Side-chain swaps in a nanobody against a Luteitalea OB-fold protein

The starting design is a 117-residue nanobody (VHH) modeled against an OB-fold nucleic acid binding domain protein from Luteitalea. All structures and binding effects described here come from calculation, and none has been checked by experiment.

Target sequence: MSRYSRPVLAVLLALGLAGCAMRAKTIADIRNDPGHYDHRQVEVTGRVTSAYSIPLVPYGLYKIDDGSAEITVLSQQRGTPSKGALVKVRGDVRQVANFGVTSVGLHIEEKDRDIVRR

Starting nanobody: QVQLQESGGGLVQAGGSLRLSCAASGSSSSIEGAGWYRQAPGKQRELVAVIIDFGIIYADSVKGRFTISRDNAKNTVYLQMDSLRPEDTAVYYCNAQMEDDPDYHYWGQGTQVTVSS

Predicted structure:
């Protein structure tokens, strides 16, 4: 097993790539294979880069960036978090809206969010 | 102080077209998101369309006939209204949220659209 031991190197690479939680649950993973995630619940953590609460209706749209990519989140009940907030979002991946709201491409339909840090 | 000015309203026959414009002035920041709303006599103001960098939303009643767009260099939002119907008659209001004031929405004074049969 040589000087630096192949198991040790493999463990370090696996631990470094256990940021593969990033691969399995990163926003880039969702965007690179949207069919795999379609209609599935995901949990992603990211910083709010844009947010828009829509006047006169209970909907809001925001984007979060987890360092790998951005994704749109549709809120249907509670507006949006503030721009710059770090949020953990749980919701269903959708490629199109399932109701009269349209034109928001690949997104997460928010079920819940938690402010992680201020 | 930010001001929104709508223009392009008027009288048009059913089946016709109009293009509304909404220009934002009085701020150096860009529009974060914008929309068109309308209020017919005796009715509540209702959503027509919204545009943000990453999404567009239309009311079901206008989908396929109206197109919202924006010109970021001019801080201007447009509503192209095609195949107009008498029930589209209303005062049309622009609404905008600016990047530097994310919790506040500005409203324009409105422009009248009248569609005759």
């Amino acid at each position: 097993m040589s000087r630096y031991s192949r198991p040790v190197l493999a463990v370090l690479l696996a631990l470094g790539l256990a940021g593969c939680a990033m691969r399995a649950k990163t926003i880039a993973d969702i965007r690179n294979d949207p069919g795999h995630y379609d209609h599935r619940q995901v949990e992603v953590t990211g910083r709010v880069t844009s947010a828009y609460s829509i006047p006169l209706v209970p909907y809001g749209l925001y984007k979060i960036d987890d360092g790998s990519a951005e994704i749109t989140v549709l809120s249907q009940q509670r507006g949006t978090p503030s721009k710059g907030a770090l949020v953990k979002v749980r919701g269903d991946v959708r490629q199109v809206a399932n109701f009269g709201v349209t034109s928001v491409g690949l997104h997460i339909e928010e079920k819940d969010r938690d402010i992680v840090r201020r | 102080q930010v001001q929104l000015q709508e223009s392009g309203g008027g009288l048009v026959q059913a089946g016709g077209s109009l293009r509304l414009s909404c220009a934002a002035s009085g701020s150096s920041s860009s529009i974060e998101g914008a929309g068109w709303y309308r209020q017919a006599p005796g009715k509540q103001r209702e959503l027509v369309a919204v545009i943000i960098d990453f999404g567009i939303i239309y009311a079901d009643s206008v989908k396929g006939r109206f197109t919202i767009s924006r010109d970021n260099a001019k801080n201007t939002v447009y509503l192209q209204m095609d195949s107009l119907r008498p029930e589209d008659t209303a005062v049309y209001y622009c609404n905008a949220q600016m990047e530097d004031d994310p919790d506040y929405h500005y409203w324009g004074q409105g422009t009248q659209v009248t569609v005759s049969s």

Numbering runs sequentially along each chain, without an antibody scheme. Target residues are labeled as such, and all others belong to the nanobody.

Framework residues Tyr37, Arg45, Leu47 and Trp107 cradle a hydrophobic loop running from target Ile54 to Val57. Val50 and Ile52 of CDR2 join Gln97 and His105 of CDR3 around target Tyr52. Phe54 lies across the neighboring strands, and Ile56 makes a backbone hydrogen bond with target Ser103. Each step modifies the baseline, the best design so far, which is initially this one.

Step 1. With threonine in place of Ile52, leucine in place of Phe54 and tyrosine in place of Gly55, predicted binding is weaker. Thr52 loses target Leu61, and Leu54 keeps only target Lys63 from the broad patch that phenylalanine covered. Tyr55 reaches target Leu61 and Lys63, apparently without making up for the two smaller side chains. The baseline stays.

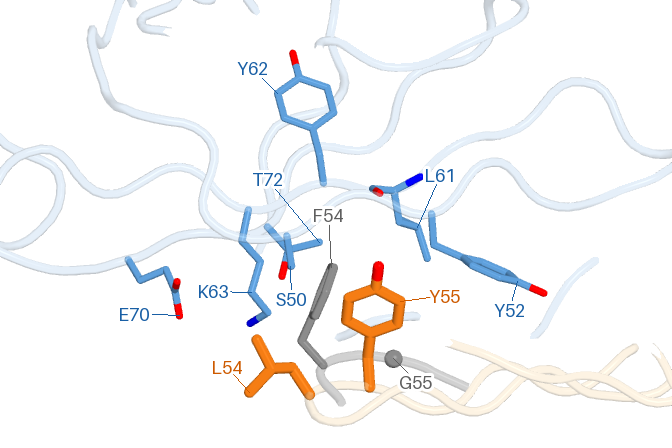
Leucine at 54 and tyrosine at 55 near target Leu61 and Lys63, with old side chains gray, new ones orange and target residues blue. Each close-up shows one of several predicted models, with close polar atoms joined by dashes; a bond that most other predictions lack is treated as absent in the text.

Step 2. Methionine in place of Gly33, leucine in place of Ile52 and tyrosine in place of Ile57 are together predicted to be damaging. The nanobody shifts, and Met33 in CDR1 settles against target Tyr52, Ser53 and Ile54. However, Leu52 lets go of target Leu61, Tyr57 finds no lasting partner, and Val50 and Phe54 shed contacts. The CDR2 losses may outweigh the CDR1 gain, and the swaps are dropped.

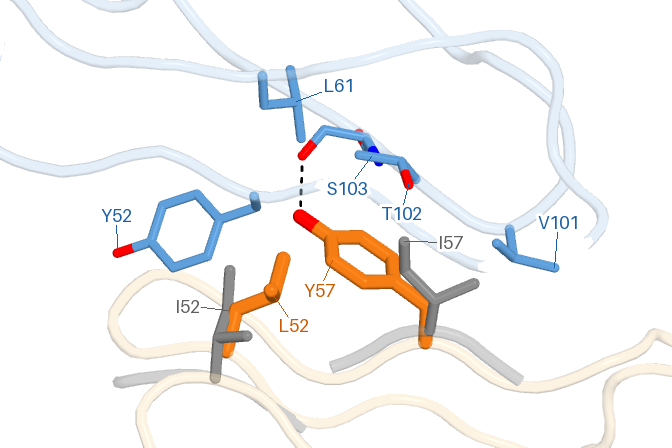
Tyrosine at 57 and leucine at 52 with target Tyr52, Leu61 and Val101, the old nanobody overlaid on the new pose.

Step 3. Isoleucine in place of Asn95 is disfavored by the calculation. This CDR3 position goes from grazing target Pro55 to resting against it, while Leu47 loses target Val57. The branched side chain may disturb how the target loop sits on the framework, so Asn95 stays.

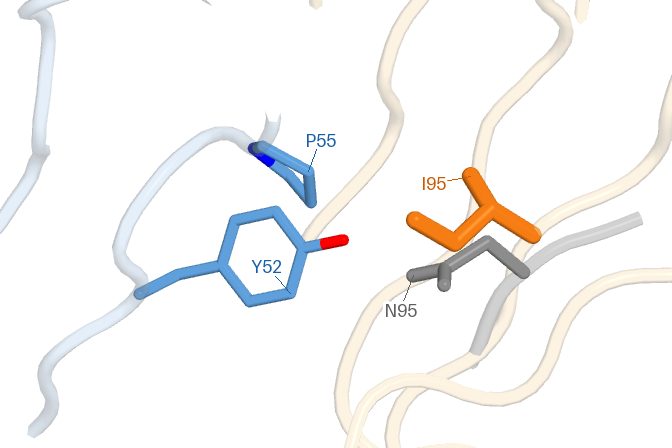
Isoleucine at 95 beside target Tyr52 and Pro55.

Step 4. Aspartate in place of Glu32, phenylalanine in place of Gly33 and isoleucine in place of Gly55 are predicted to stabilize the complex. All three positions were marginal before. In a shifted pose, Asp32 hydrogen bonds to target Tyr52, Phe33 covers target Ile54 and Pro55, and Ile55 meets target Thr72 and Gly105. Ile56 now pairs its backbone with target Val104, and Asp53 forms a salt bridge with target Lys63, although Phe54 leaves target Ser50 and Leu61. Replacing glycines plausibly buries more nonpolar surface, but no single swap can take the credit. This becomes the baseline.

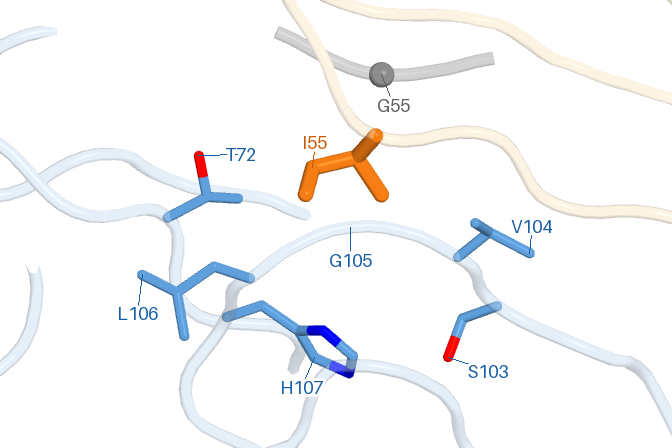
Isoleucine at 55 near target Thr72, Val104 and Gly105.

Step 5. Phenylalanine in place of Val50 makes predicted binding much weaker. Valine touched target Ile54, and the ring adds target Tyr52 and Leu61. Yet Phe33 loses target Ile54 and Pro55, which suggests that the two rings compete for space. Val50 is retained.

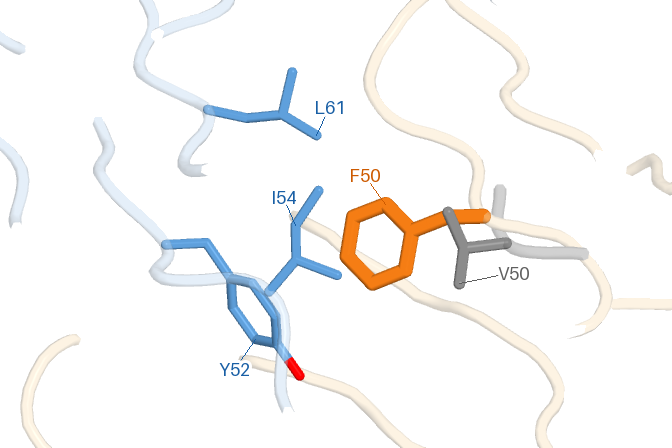
Phenylalanine at 50 among target Tyr52, Ile54 and Leu61.

Step 6. Glutamate in place of Ile57 is predicted to be severely damaging. Isoleucine lay against target Val101 and Ser103, whereas glutamate turns to target Phe99 and hydrogen bonds to its backbone. Ile55 loses target Thr72, and the backbone bond between Ile56 and target Val104 breaks. A charge probably suits this largely nonpolar site poorly, and the swap is discarded.

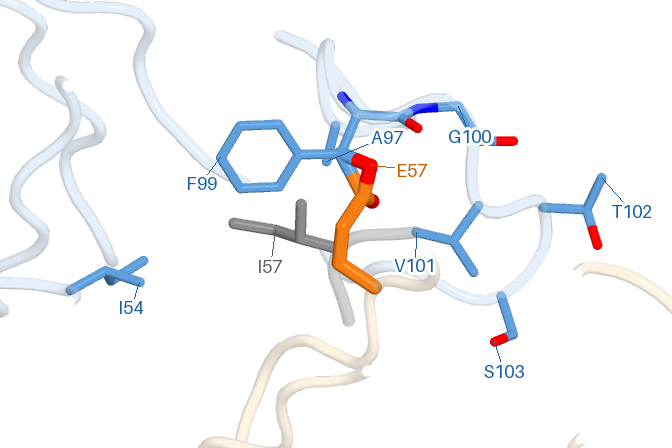
Glutamate at 57 near target Phe99, Val101 and Ser103.

Step 7. Tyrosine in place of Ile52 is predicted to be advantageous. It keeps isoleucine's contacts with target Tyr52 and Leu61, extends to target Lys63 and Thr72, and hydrogen bonds to target Ser50. Pro102 also comes against target Tyr52, while Asp53 loses its salt bridge. A broad ring with a polar tip seems well matched to this mixed polar and nonpolar surface. Tyr52 joins the baseline.

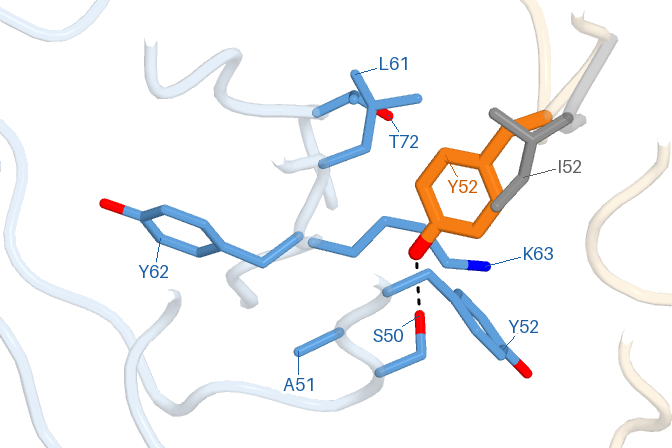
Tyrosine at 52 with target Ser50, Tyr52, Leu61, Lys63 and Thr72.

Step 8. Lysine in place of Ile56 is predicted to be tolerated, with little change either way. The bond to target Val104 survives, as it requires only backbone atoms. Elsewhere, Tyr52 gains target Tyr62 while Asp32 loses target Tyr52, among other exchanges that appear to cancel. The baseline keeps isoleucine.

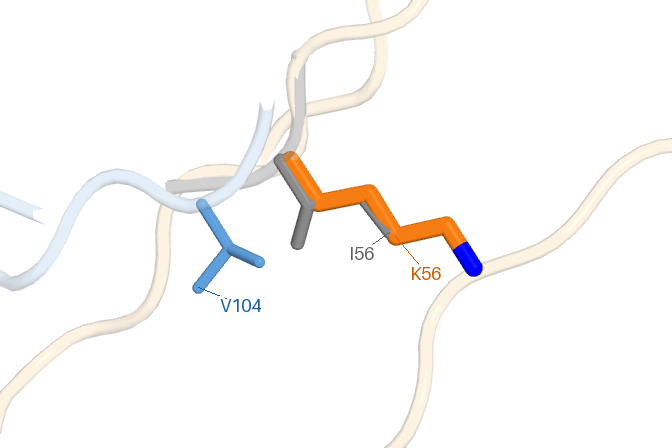
Lysine at 56 beside target Val104.

Step 9. The calculation disfavors tyrosine in place of Phe33, serine in place of Asp53 and tryptophan in place of Tyr58. Tyr33 keeps the same partners, and Ser53 stays as peripheral as aspartate was. Trp58 preserves the backbone bond to target Thr102 and adds contact with that residue and target Val104. The contacts do not explain the decline, and the set is dropped.

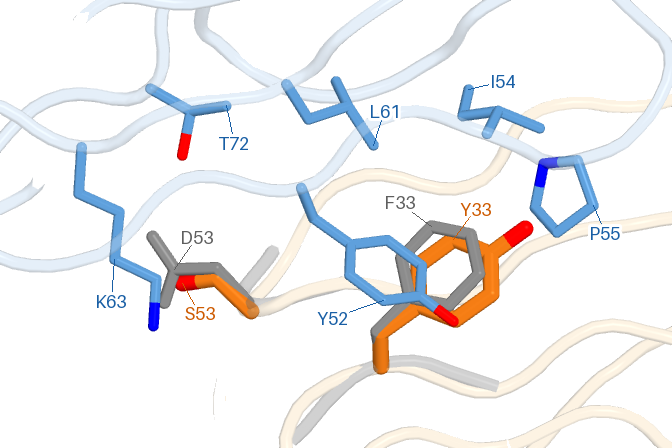
Tyrosine at 33 and serine at 53 with target Ile54, Pro55, Lys63 and Thr72.

Step 10. Threonine in place of Ile57 is predicted to destabilize the complex sharply. Isoleucine nestled among target Leu61, Val101 and Ser103, but the variant cannot be placed reliably, so its contacts are uncertain. Threonine is branched like isoleucine, yet smaller and more polar, which hints that nonpolar bulk matters here. Ile57 stays.

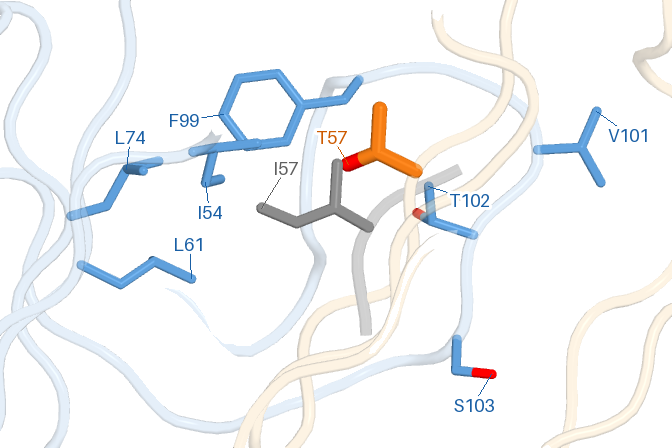
Threonine at 57 near target Leu61, Val101 and Ser103.

Step 11. With histidine in place of Asp32, valine in place of Phe33 and leucine in place of Pro102, predicted binding is essentially unchanged. His32 and Leu102 give up target Tyr52, while Val33 keeps it but loses target Ile54 and Pro55. The salt bridge from Asp53 to target Lys63 returns, and His105 reaches target Tyr52, perhaps compensating. The baseline stands.

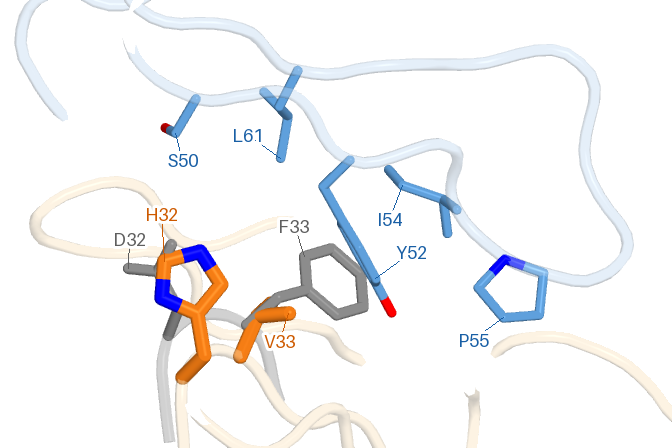
Valine at 33 and histidine at 32 with target Ser50, Tyr52, Ile54 and Pro55.

Step 12. Valine in place of Phe33, isoleucine in place of Tyr52 and leucine in place of His105 are strongly disfavored by the calculation. Val33 again touches only target Tyr52, and Leu105 keeps target Pro55. Ile52 cannot hydrogen bond to target Ser50 and falls short of target Lys63 and Thr72. The backbone bonds from Ile56 and Tyr58 to target Val104 and Thr102 also vanish. Step 7 makes the missing tyrosine a likely contributor, and none of the swaps is kept.

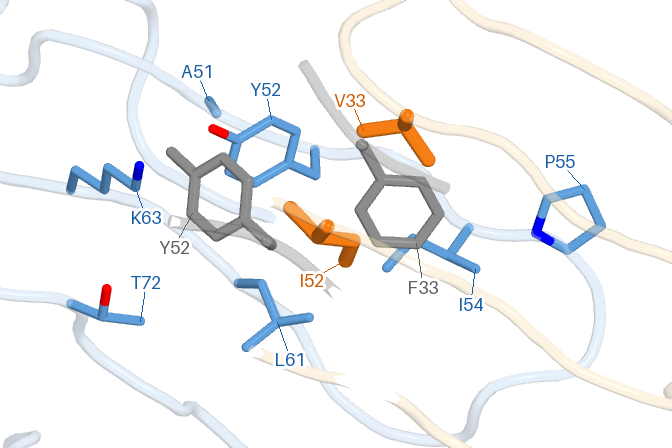
Isoleucine at 52 and valine at 33 with target Tyr52, Ile54, Leu61 and Lys63.

Step 13. Glutamate in place of both Asp53 and Ile55, with tyrosine in place of His105, gives far weaker predicted binding. Glu53 forms a salt bridge with target Lys63 but also approaches the like charge of target Glu70. Glu55 loses target His107 and puts a charge where a hydrocarbon sat. Tyr105 adds contact with target Tyr52 and a hydrogen bond to the backbone of target Ser53, while Asp32 and Phe33 lose contacts. The glutamates are plausible culprits, though neither is tested alone. The baseline is unchanged.

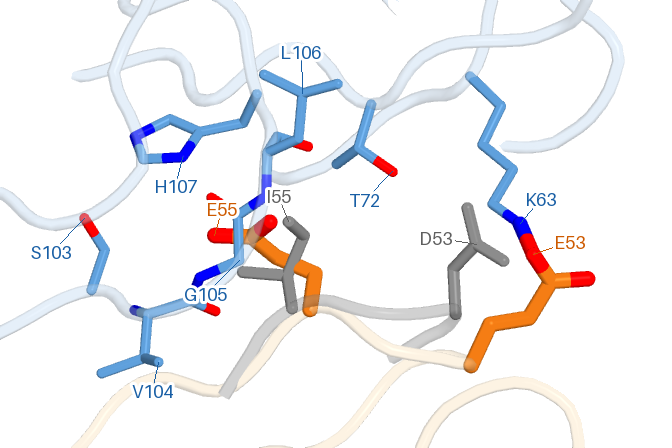
Glutamates at 53 and 55 near target Lys63, Thr72, Gly105 and His107.

Step 14. Valine in place of Tyr52, glycine in place of Ile55 and leucine in place of Pro102 are predicted to destabilize the complex. Val52 retains only target Tyr52, and the other two positions largely disengage. The pose shifts, returning Phe54 to target Ser50 and Leu61 while the backbone bonds from Ile56 and Tyr58 disappear. As in step 12, that pairing is lost along with the tyrosine, suggesting that the ring helps hold CDR2 in register. The swaps are rejected.

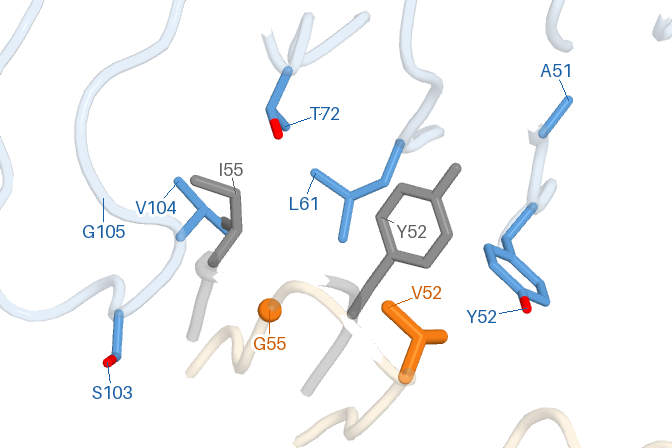
Valine at 52 and glycine at 55 with target Tyr52, Leu61, Thr72 and Gly105.

Step 15. Leucine in place of Phe54, lysine in place of Ile56 and tyrosine in place of His105 give stronger predicted binding. Position 54 makes only glancing contact before and after, so there is less to lose than in step 1. Lys56 keeps the backbone bond to target Val104. Histidine touched only target Pro55, whereas Tyr105 also hydrogen bonds to the backbone of target Ser53. Tyr52 gains hydrogen bonds to the backbone of target Ser50 and Lys63. Lysine alone was neutral, and Tyr105 also appeared in the disfavored step 13, so the credit belongs to the combination. All three enter the baseline.

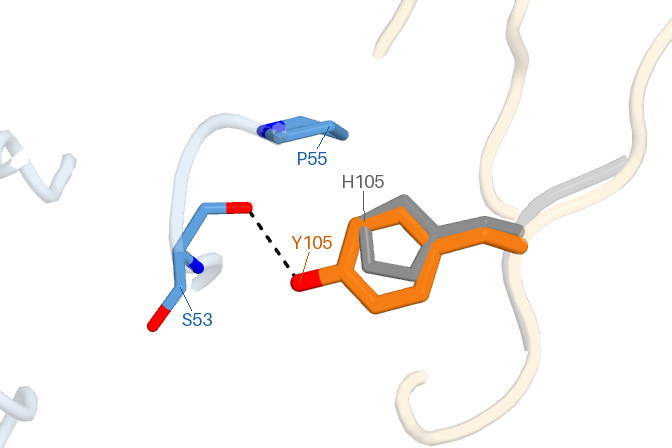
Tyrosine at 105 beside target Ser53 and Pro55.

Step 16. Tyrosine in place of Ile57 is predicted to be highly damaging. The ring abandons target Leu61, Val101 and Ser103 for target Leu74, and Tyr52 loses its newly gained hydrogen bonds. Asp53 recovers its salt bridge, which evidently is not enough. Alongside the glutamate and threonine results, this suggests that the site needs both a particular shape and a nonpolar surface. Ile57 remains.

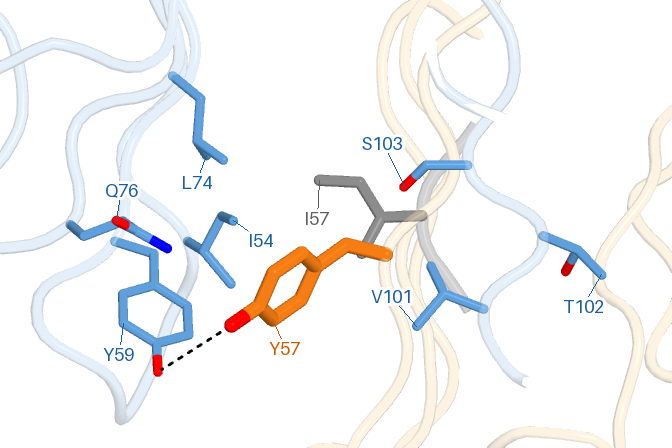
Tyrosine at 57 near target Leu74, Val101 and Ser103.

Step 17. Threonine in place of Asn95 is predicted to be neutral. Asparagine only brushed target Pro55, and threonine makes no persistent contact. A small polar residue seems to sit more easily here than the isoleucine of step 3. The baseline keeps Asn95.

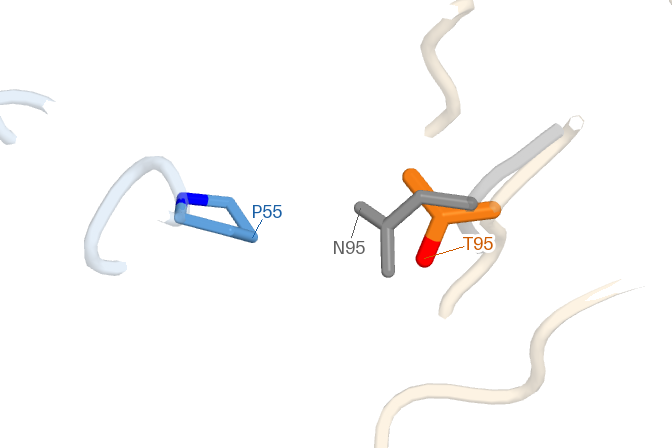
Threonine at 95 near target Pro55.

Step 18. Alanine in place of Gln97 is favored by the calculation. Both side chains touch target Tyr52, so the contacts offer no clear explanation. A methyl group may ease crowding or avoid burying a polar amide. Ala97 is carried forward.

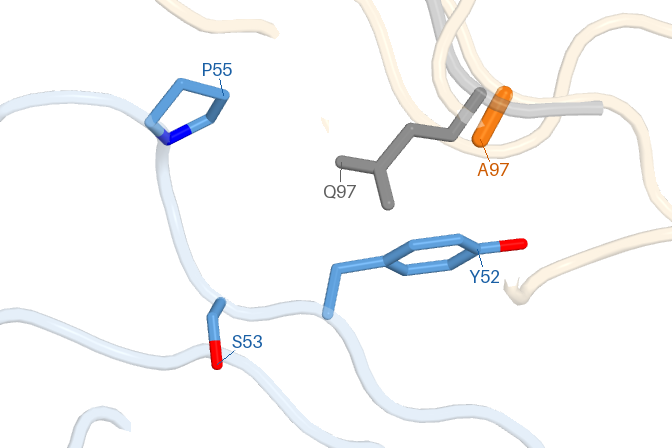
Alanine at 97 with target Tyr52, Ser53 and Pro55.

The best design overall combines the swaps of steps 4, 7, 15 and 18. Its predicted binding is much stronger than that of the start, and its interface is modeled with confidence.

Final nanobody: QVQLQESGGGLVQAGGSLRLSCAASGSSSSIDFAGWYRQAPGKQRELVAVIYDLIKIYADSVKGRFTISRDNAKNTVYLQMDSLRPEDTAVYYCNAAMEDDPDYYYWGQGTQVTVSS

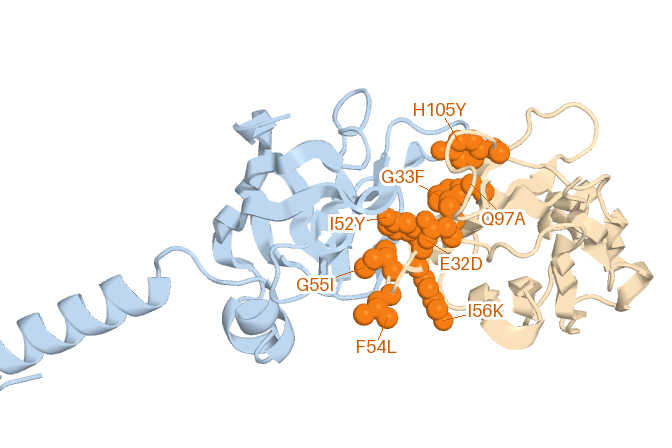
The final complex, with the target pale blue, the nanobody pale orange and side chains that differ from the start as orange spheres.

The predictions favor a binder that holds three regions of this target. The first is target Tyr52 and the hydrophobic loop after it. Framework residues Tyr37, Arg45, Leu47 and Trp107 cradle the loop, while Asp32, Phe33, Ala97, Pro102 and Tyr105 surround the target's ring. A small side chain is favored at 97, and a tyrosine at 105 can reach the target backbone. Positions 32, 33 and 102 appear more forgiving.

The second is the strand surface around target Ser50, Leu61, Lys63 and Thr72. It favors tyrosine at 52, with a ring for packing and a hydroxyl for hydrogen bonding, and accommodates a nonpolar isoleucine at 55.

The third runs from target Val101 to Val104, where positions 56 and 58 pair through their backbones. Position 56 accepts isoleucine or lysine, but at 57 the calculation strongly prefers isoleucine to every alternative tried.

The predictions argue against a bulky ring at 50, a smaller aliphatic residue at 52, a charged, polar or aromatic residue at 57, isoleucine at 95, and glutamates at 53 and 55 together. They give little reason to pursue the salt bridge with target Lys63, or any new contact that comes at the cost of the CDR2 backbone pairing.